# Reshaping a minibinder against a rubrerythrin domain

The target is a rubrerythrin diiron-binding domain-containing protein from unclassified Lentisphaerota. Structures and binding effects here are all predicted rather than measured.

Target sequence: MGLIFNAREVFEIAEQIERNGGKFYRHAAQTVKDEKAKKFLLKLAEMEDVHESFFSLLKEKFSPTEEVAGLPDSENQALAYLQAMAEGKVFGNVEDITSKIAPGSSFVDIINTAIGFEKDTIVFFAAIKDLVPQDLGKNNIDSLIREEVSHIAILLGEKAKI

Starting 92-residue binder: DEEEERGERLLRGLMPEAKFTIEQFEGGGVDSLKIALSALSGFLDRLKAIKEVFGGKSEEVDEFEEKIKKKMKELYEKYLEKIEEERRRRRQ

A model of the two together, with the target as the first chain:
Amino acid sequence: MGLIFNAREVFEIAEQIERNGGKFYRHAAQTVKDEKAKKFLLKLAEMEDVHESFFSLLKEKFSPTEEVAGLPDSENQALAYLQAMAEGKVFGNVEDITSKIAPGSSFVDIINTAIGFEKDTIVFFAAIKDLVPQDLGKNNIDSLIREEVSHIAILLGEKAKI
Amino acid sequence: DEEEERGERLLRGLMPEAKFTIEQFEGGGVDSLKIALSALSGFLDRLKAIKEVFGGKSEEVDEFEEKIKKKMKELYEKYLEKIEEERRRRRQ
């Protein structure tokens, strides 16, 4: 009854999350009227694109059949979460992300939604970091977690200027 | 050829990200500097992975790595100064 992923599929899900993040920030940039806010959101979109490309690089280091190492029973929630992501049920639907930015949303509303997205990304990375092979695993995932924390800090700093 | 182009795109994407991140935090207080230092450490790890695309040798990656390390040293020195300022204020 356990879920079976290979390492390539794990990084494909991470790649899709970052792609959707880029789409979110670009959609948000189209919604705001203030040029400084638009420029800020486009910068964040570009940063998500860089993360997507980096996961694409990590993904290519694995054969399509290489299995994810070690799956203790206590991590069934992580595997169920990974399967939901793979099926497009969590963070994989651009329409769901886009619908969180209703017409008339304030820049503060957009920032708060973005912080939620970044927090969910960190939870996903934390869930997978011990599942990936050691040579690509903890250091790279830990580094990306640190960068996503910096994204939250950037968003909070911008919110404070309002 | 294809791998070299991919490595170049990754490097060109990382450089503006690092610049933007530094700009957000380098002028702030202790907590901002800690966030900057942590993020810069992550960029060094990503540079290591990108360098492997070039077969473990790249003058451009090495140059950018040195720029990041130099900035980390500068920000760490600022961090130490701010920690000492806070200690002096608390002691009165």

The binder lays two helices across a mostly helical surface. On helix 1, Arg6 and Leu10 touch target Leu57, Glu17 hydrogen-bonds to target His51, Phe20 rests against target Met47 and its neighbors, and Phe25 covers target Ala153 and Ile154. On helix 2, Asp45 and Arg46 form salt bridges with target Arg146 and Glu147, respectively. Each variant is built on and compared with the best design so far, the template.

## Variant 1

For E17K/F20L/S38P, we'd expect much weaker binding than the template's. No reliable pose emerges, so we can only reason from the old contacts. Binder Phe20 gives up a ring nestled among target Phe40, Lys43, Met47 and Ile154, while proline at 38 may distort helix 2, whose backbone hydrogen-bonds to target Arg146.

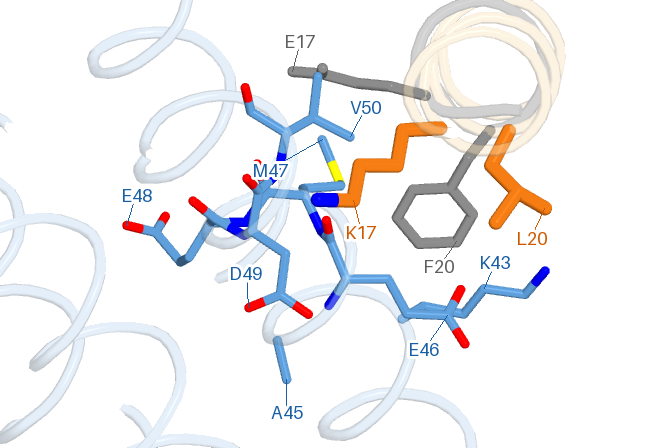
E17K and F20L laid onto the earlier pose near target Lys43, Met47 and Val50, with old side chains gray, new ones orange and target residues blue. The close-ups each come from a single predicted structure, whose polar contacts are dashed; the discussion ignores those that don't recur across predictions.

## Variant 2

With F25E/V53H, predicted binding worsens sharply, and the placement is again uncertain. Binder Phe25 lay on target Ser150, Ala153 and Ile154, and binder Val53 on target Leu57. Both substitutions bring polar groups to largely nonpolar patches, a plausible cost.

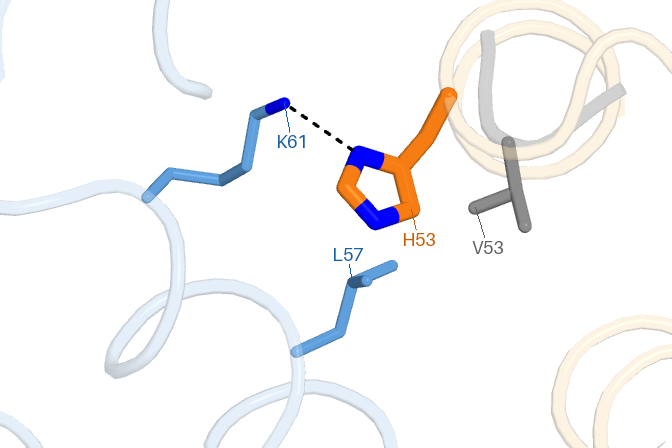
V53H with target Leu57 and Lys61.

## Variant 3

If the binder acquires S41H/F43A/R46Y, the complex is predicted to be far less stable, with no trustworthy pose. Binder Ser41 only grazed target Arg146, but Phe43 and Arg46 both engaged target Glu147. Losing the Phe43 ring or fitting a rigid tyrosine at 46 could each be responsible.

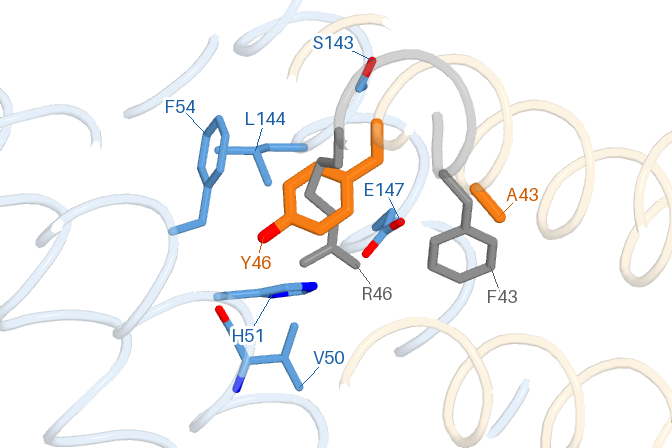
R46Y and F43A with target Phe54, Leu144 and Glu147.

## Variant 4

For F25L/R46L/A49F, we'd expect much stronger binding, and it becomes the template. Binder Ala49 touched only target Phe54; phenylalanine also reaches Leu58, Leu136, Gly137 and Asn140. Binder Leu46 gives up the Glu147 salt bridge and lies against target Phe54, Asn140 and Ser143, while Leu25 keeps target Ala153 and Ile154. Binder Glu3 also gains a salt bridge to target Lys61. Fuller burial around target Phe54 probably helps, though the substitutions aren't separated.

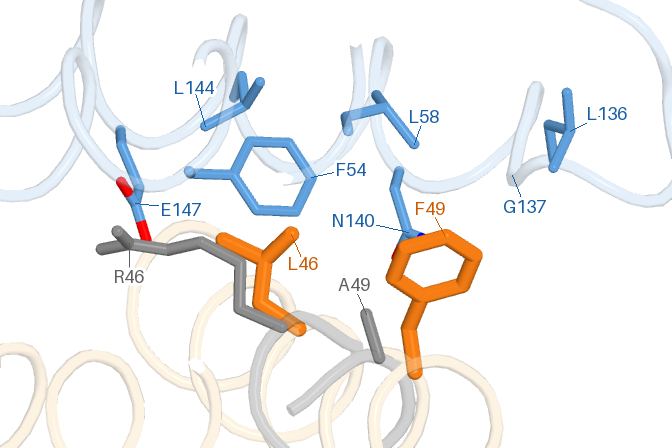
R46L and A49F with target Phe54, Leu58, Leu136 and Asn140.

## Variant 5

With E3L/L14Y/I22V, predicted binding holds about level, and the template stays. Binder position 3 loses its salt bridge to target Lys61, while Tyr14 keeps target Val50 and adds His51. Position 22 makes no lasting contact either way. The changes may offset one another, or each may matter little.

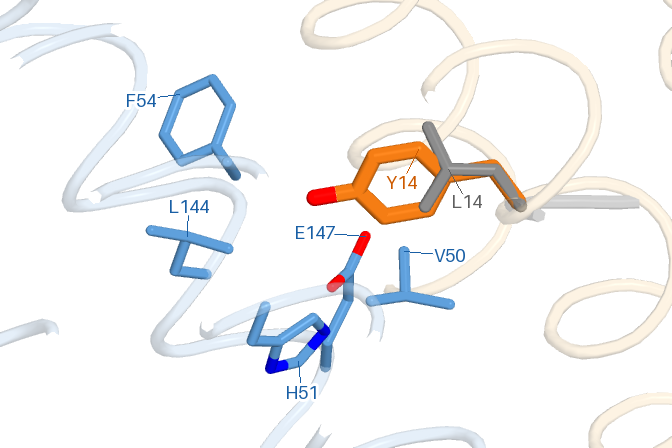
L14Y with target Val50, His51 and Phe54.

## Variant 6

Given G7A/S32A, the complex is predicted to be more stable, and both substitutions carry forward. Binder position 7 still only brushes target Leu57, and 32 makes no steady contact. Binder Glu17 gains a hydrogen bond to target His151, but the substituted residues' own contacts explain little. Alanine favors helices more than glycine or serine does, so it may steady the fold.

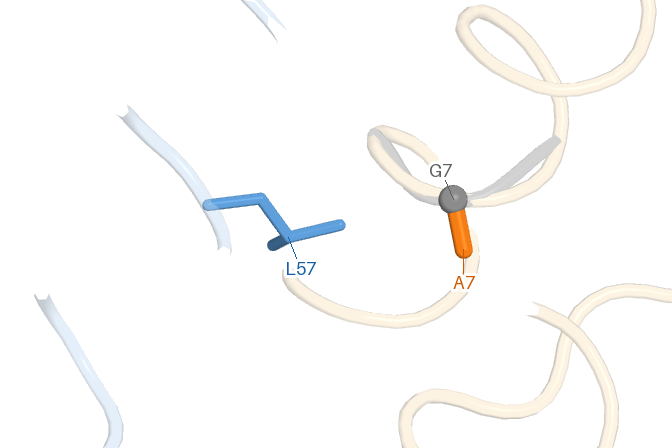
G7A beside target Leu57.

## Variant 7

For L25Q/F54R, we'd expect binding far below the template's. Binder Leu25 sat on target Ala153 and Ile154, which glutamine merely skims. The binder's own Phe54 covered target Leu57, Leu58 and Lys61, whereas arginine finds no steady partner, perhaps repelled by that lysine. Nonpolar packing is lost at both places.

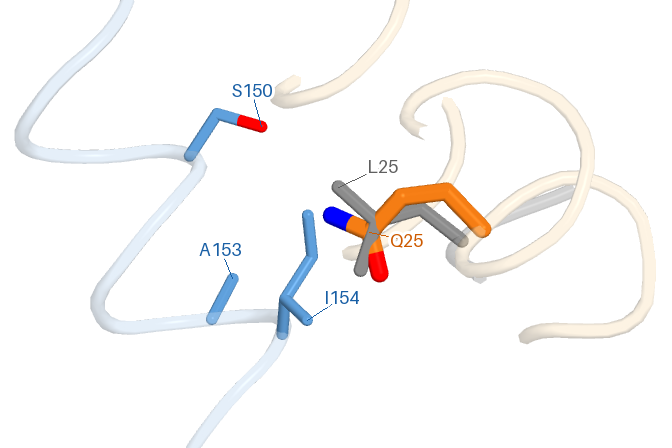
L25Q with target Ser150, Ala153 and Ile154.

## Variant 8

With L14Y/K34Q, predicted binding is essentially unchanged, so neither is kept. Binder Tyr14 again adds target His51 to Val50, and position 34 has no steady contact before or after. Small losses occur elsewhere, including binder Phe49's contact with target Leu136. Tyrosine at 14 seems tolerated without being useful.

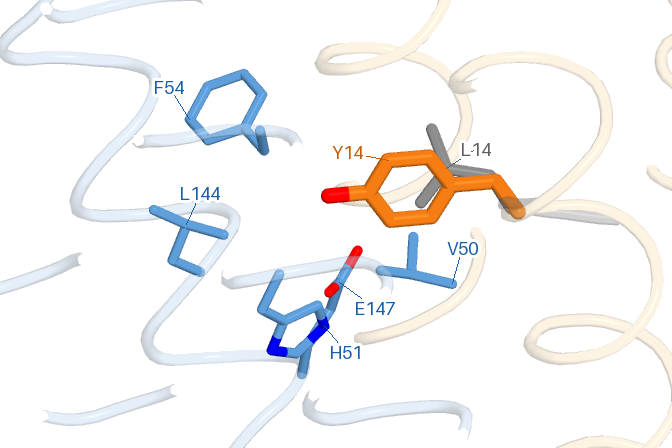
L14Y with target Val50, His51 and Glu147.

## Variant 9

If the binder takes on E3I/L25F, the modelled complex is less stable. Binder Ile3 trades the salt bridge with target Lys61 for packing on Leu57 and Glu60. The restored Phe25 regains target Ser150, but binder Ile35 loses target Val149. The ring may crowd its neighbor; the lost bridge is a less convincing explanation, since variant 5 tolerated that loss.

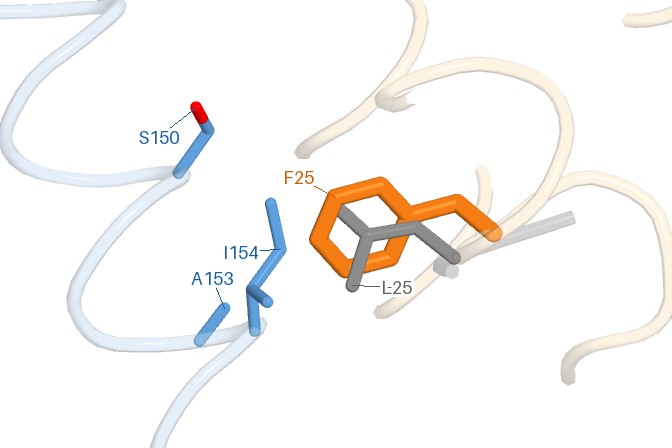
L25F with target Ser150, Ala153 and Ile154.

## Variant 10

For A18V/I35V/K51L, we'd expect weaker binding. Binder Val35 touches target Val149, Ser150 and Ala153 just as isoleucine did, and positions 18 and 51 have no steady target contact. Binder Glu17 loses its bond to target His151, but otherwise the interface offers no explanation; the cost may lie within the binder's fold.

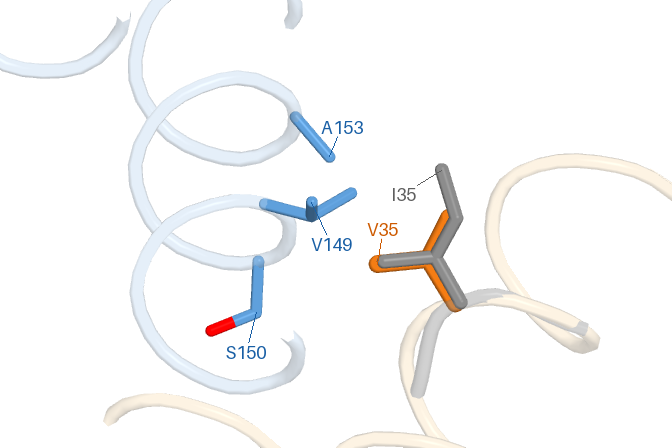
I35V with target Val149, Ser150 and Ala153.

## Variant 11

With R6K/F49L, predicted binding drops steeply. Binder Arg6 hydrogen-bonded to the side chain and backbone of target Ser56, and lysine keeps neither bond. Binder Leu49 retains target Phe54 and Asn140 but falls short of Leu58, Leu136 and Gly137. Preserving charge and hydrophobicity apparently isn't enough when shape and reach change.

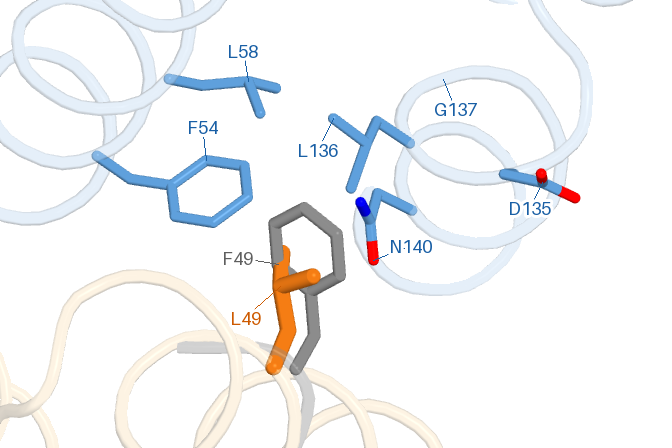
F49L with target Phe54, Leu58, Leu136 and Asn140.

## Variant 12

Given R6Y/F49Q, the complex is predicted to be much less stable, and the binder shifts. Its Tyr6 lies on target Ser56, Leu57 and Glu60 without arginine's hydrogen bonds. Its Gln49 bonds to target Lys61 and touches Asn140, but abandons Phe54, Leu58 and Leu136. An amide seems a poor replacement for a buried ring, although position 6 may share the blame.

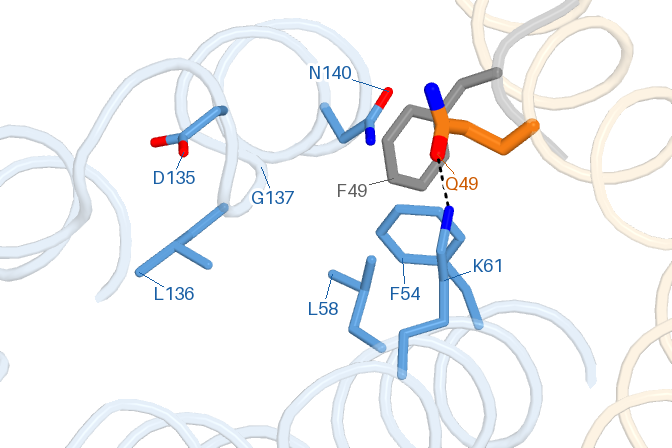
F49Q with target Phe54, Leu58, Lys61 and Asn140.

## Variant 13

For E17V/F20T, we'd expect weaker binding than the template's. Binder Val17 touches target Met47 and Val50 but cannot hydrogen-bond to His51 or His151. Binder Thr20 keeps target Lys43 and Met47 while losing Phe40, Leu44 and Ile154. A new salt bridge from binder Glu23 to target Lys43 apparently doesn't compensate.

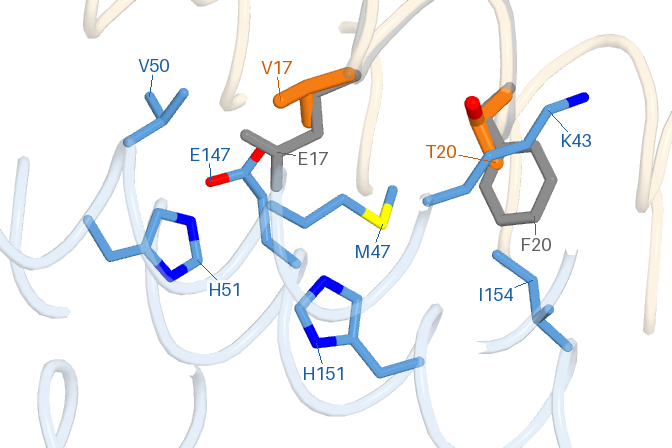
E17V and F20T with target Lys43, Met47, His51 and Ile154.

## Variant 14

With E17S/I35V, predicted binding improves, giving a new template. Binder Ser17 keeps target Met47 and gives up both histidine hydrogen bonds, but it also removes a negative charge from beside target Glu147. Binder Val35 retains target Val149, Ser150 and Ala153. Relief of repulsion is a reasonable guess, though neither substitution is tested alone. The histidine bonds look dispensable, which points toward F20T as the liability in variant 13.

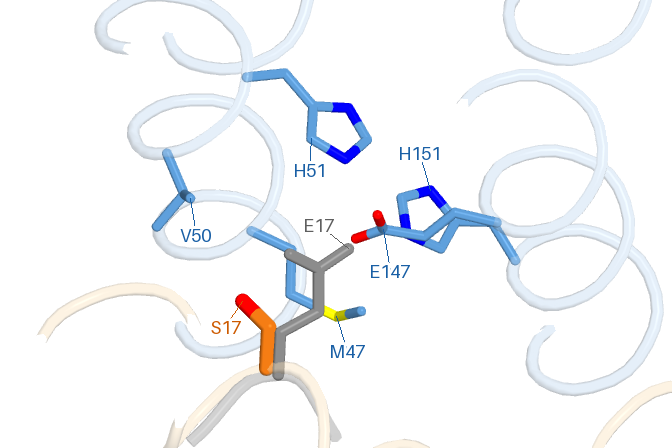
E17S with target Met47, His51, Glu147 and His151.

## Variant 15

If the binder acquires L10Q/Q24V/F43H, the complex is predicted to be far less stable, and no dependable pose is found. Binder Leu10 lay on target Val50, Ser53 and Phe54, Gln24 on target Ile154, and Phe43 on target Glu147. Making positions 10 and 43 more polar may undermine the packing between the proteins.

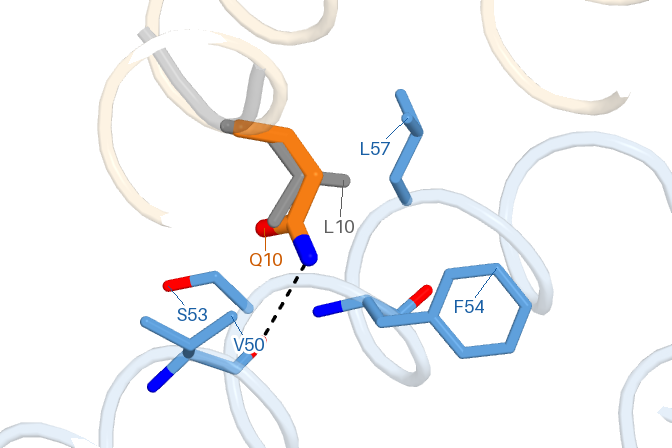
L10Q with target Val50, Ser53, Phe54 and Leu57.

## Variant 16

For L14V/F20I/V53I, we'd expect much weaker binding. The binder moves: position 14 leaves target Val50, Ile20 loses all of phenylalanine's contacts, and Ile53 grazes distant target Val123 and Ala126. All three remain hydrophobic, so shape is the likely problem, particularly a branched side chain replacing the flat ring at 20.

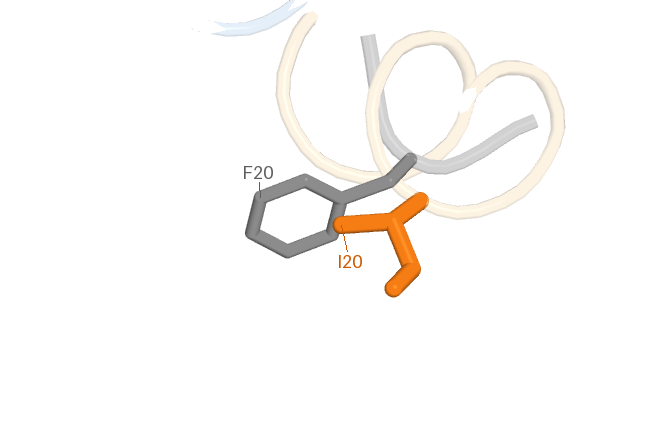
F20I with the old binder laid onto the new pose, where no target residue is close enough to draw.

## Variant 17

With E3Q/L25S, predicted binding worsens. Binder Gln3 cannot form the salt bridge and only brushes target Leu57 and Lys61, while Ser25 loses target Ala153 and Ile154. Since variant 5 managed without that bridge, uncovering the nonpolar patch is the likelier cost.

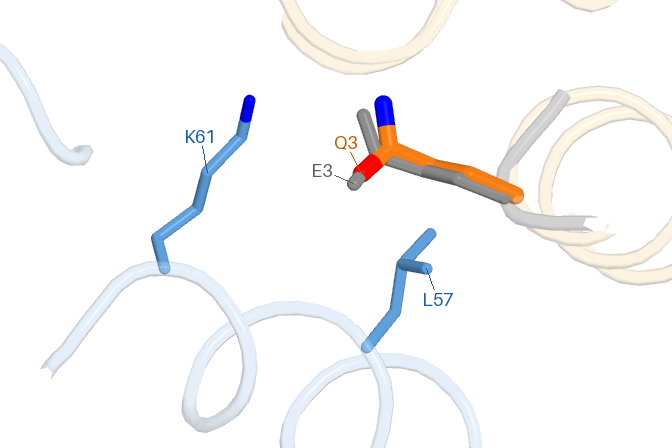
E3Q with target Leu57 and Lys61.

## What this target wants

The best design is variant 14, carrying G7A/E17S/F25L/S32A/I35V/R46L/A49F. It has a confidently modelled interface and is predicted to bind far better than the start.

Final sequence: DEEEERAERLLRGLMPSAKFTIEQLEGGGVDALKVALSALSGFLDLLKFIKEVFGGKSEEVDEFEEKIKKKMKELYEKYLEKIEEERRRRRQ

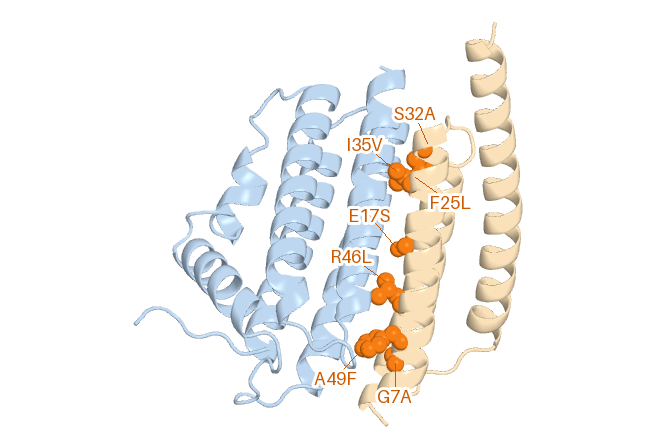
The final complex, with the target pale blue, the binder pale orange and side chains that differ from the start as orange spheres.

The predictions favor a well-fitted nonpolar interface, though every position is judged alongside other substitutions. Around target Phe54, Leu57 and Leu58, they favor leucine at binder positions 10 and 46 and phenylalanine at 49 and 54. Binder Phe20 suits the patch around target Met47, Phe43 sits against target Glu147, and medium-sized aliphatic side chains at 25 and 35 cover the region around target Ala153.

Among polar positions, they favor binder Arg6 for hydrogen bonding to target Ser56, and small, uncharged Ser17 near target Glu147. Binder Asp45 keeps its salt bridge to target Arg146, while Glu3's bridge appears optional. Alanines at binder positions 7 and 32 may support the helices.

The substitutions to avoid, on these predictions, are those that remove the binder's rings at 20, 43, 49 or 54, replace Arg6, make 10 or 25 polar, or put proline into helix 2.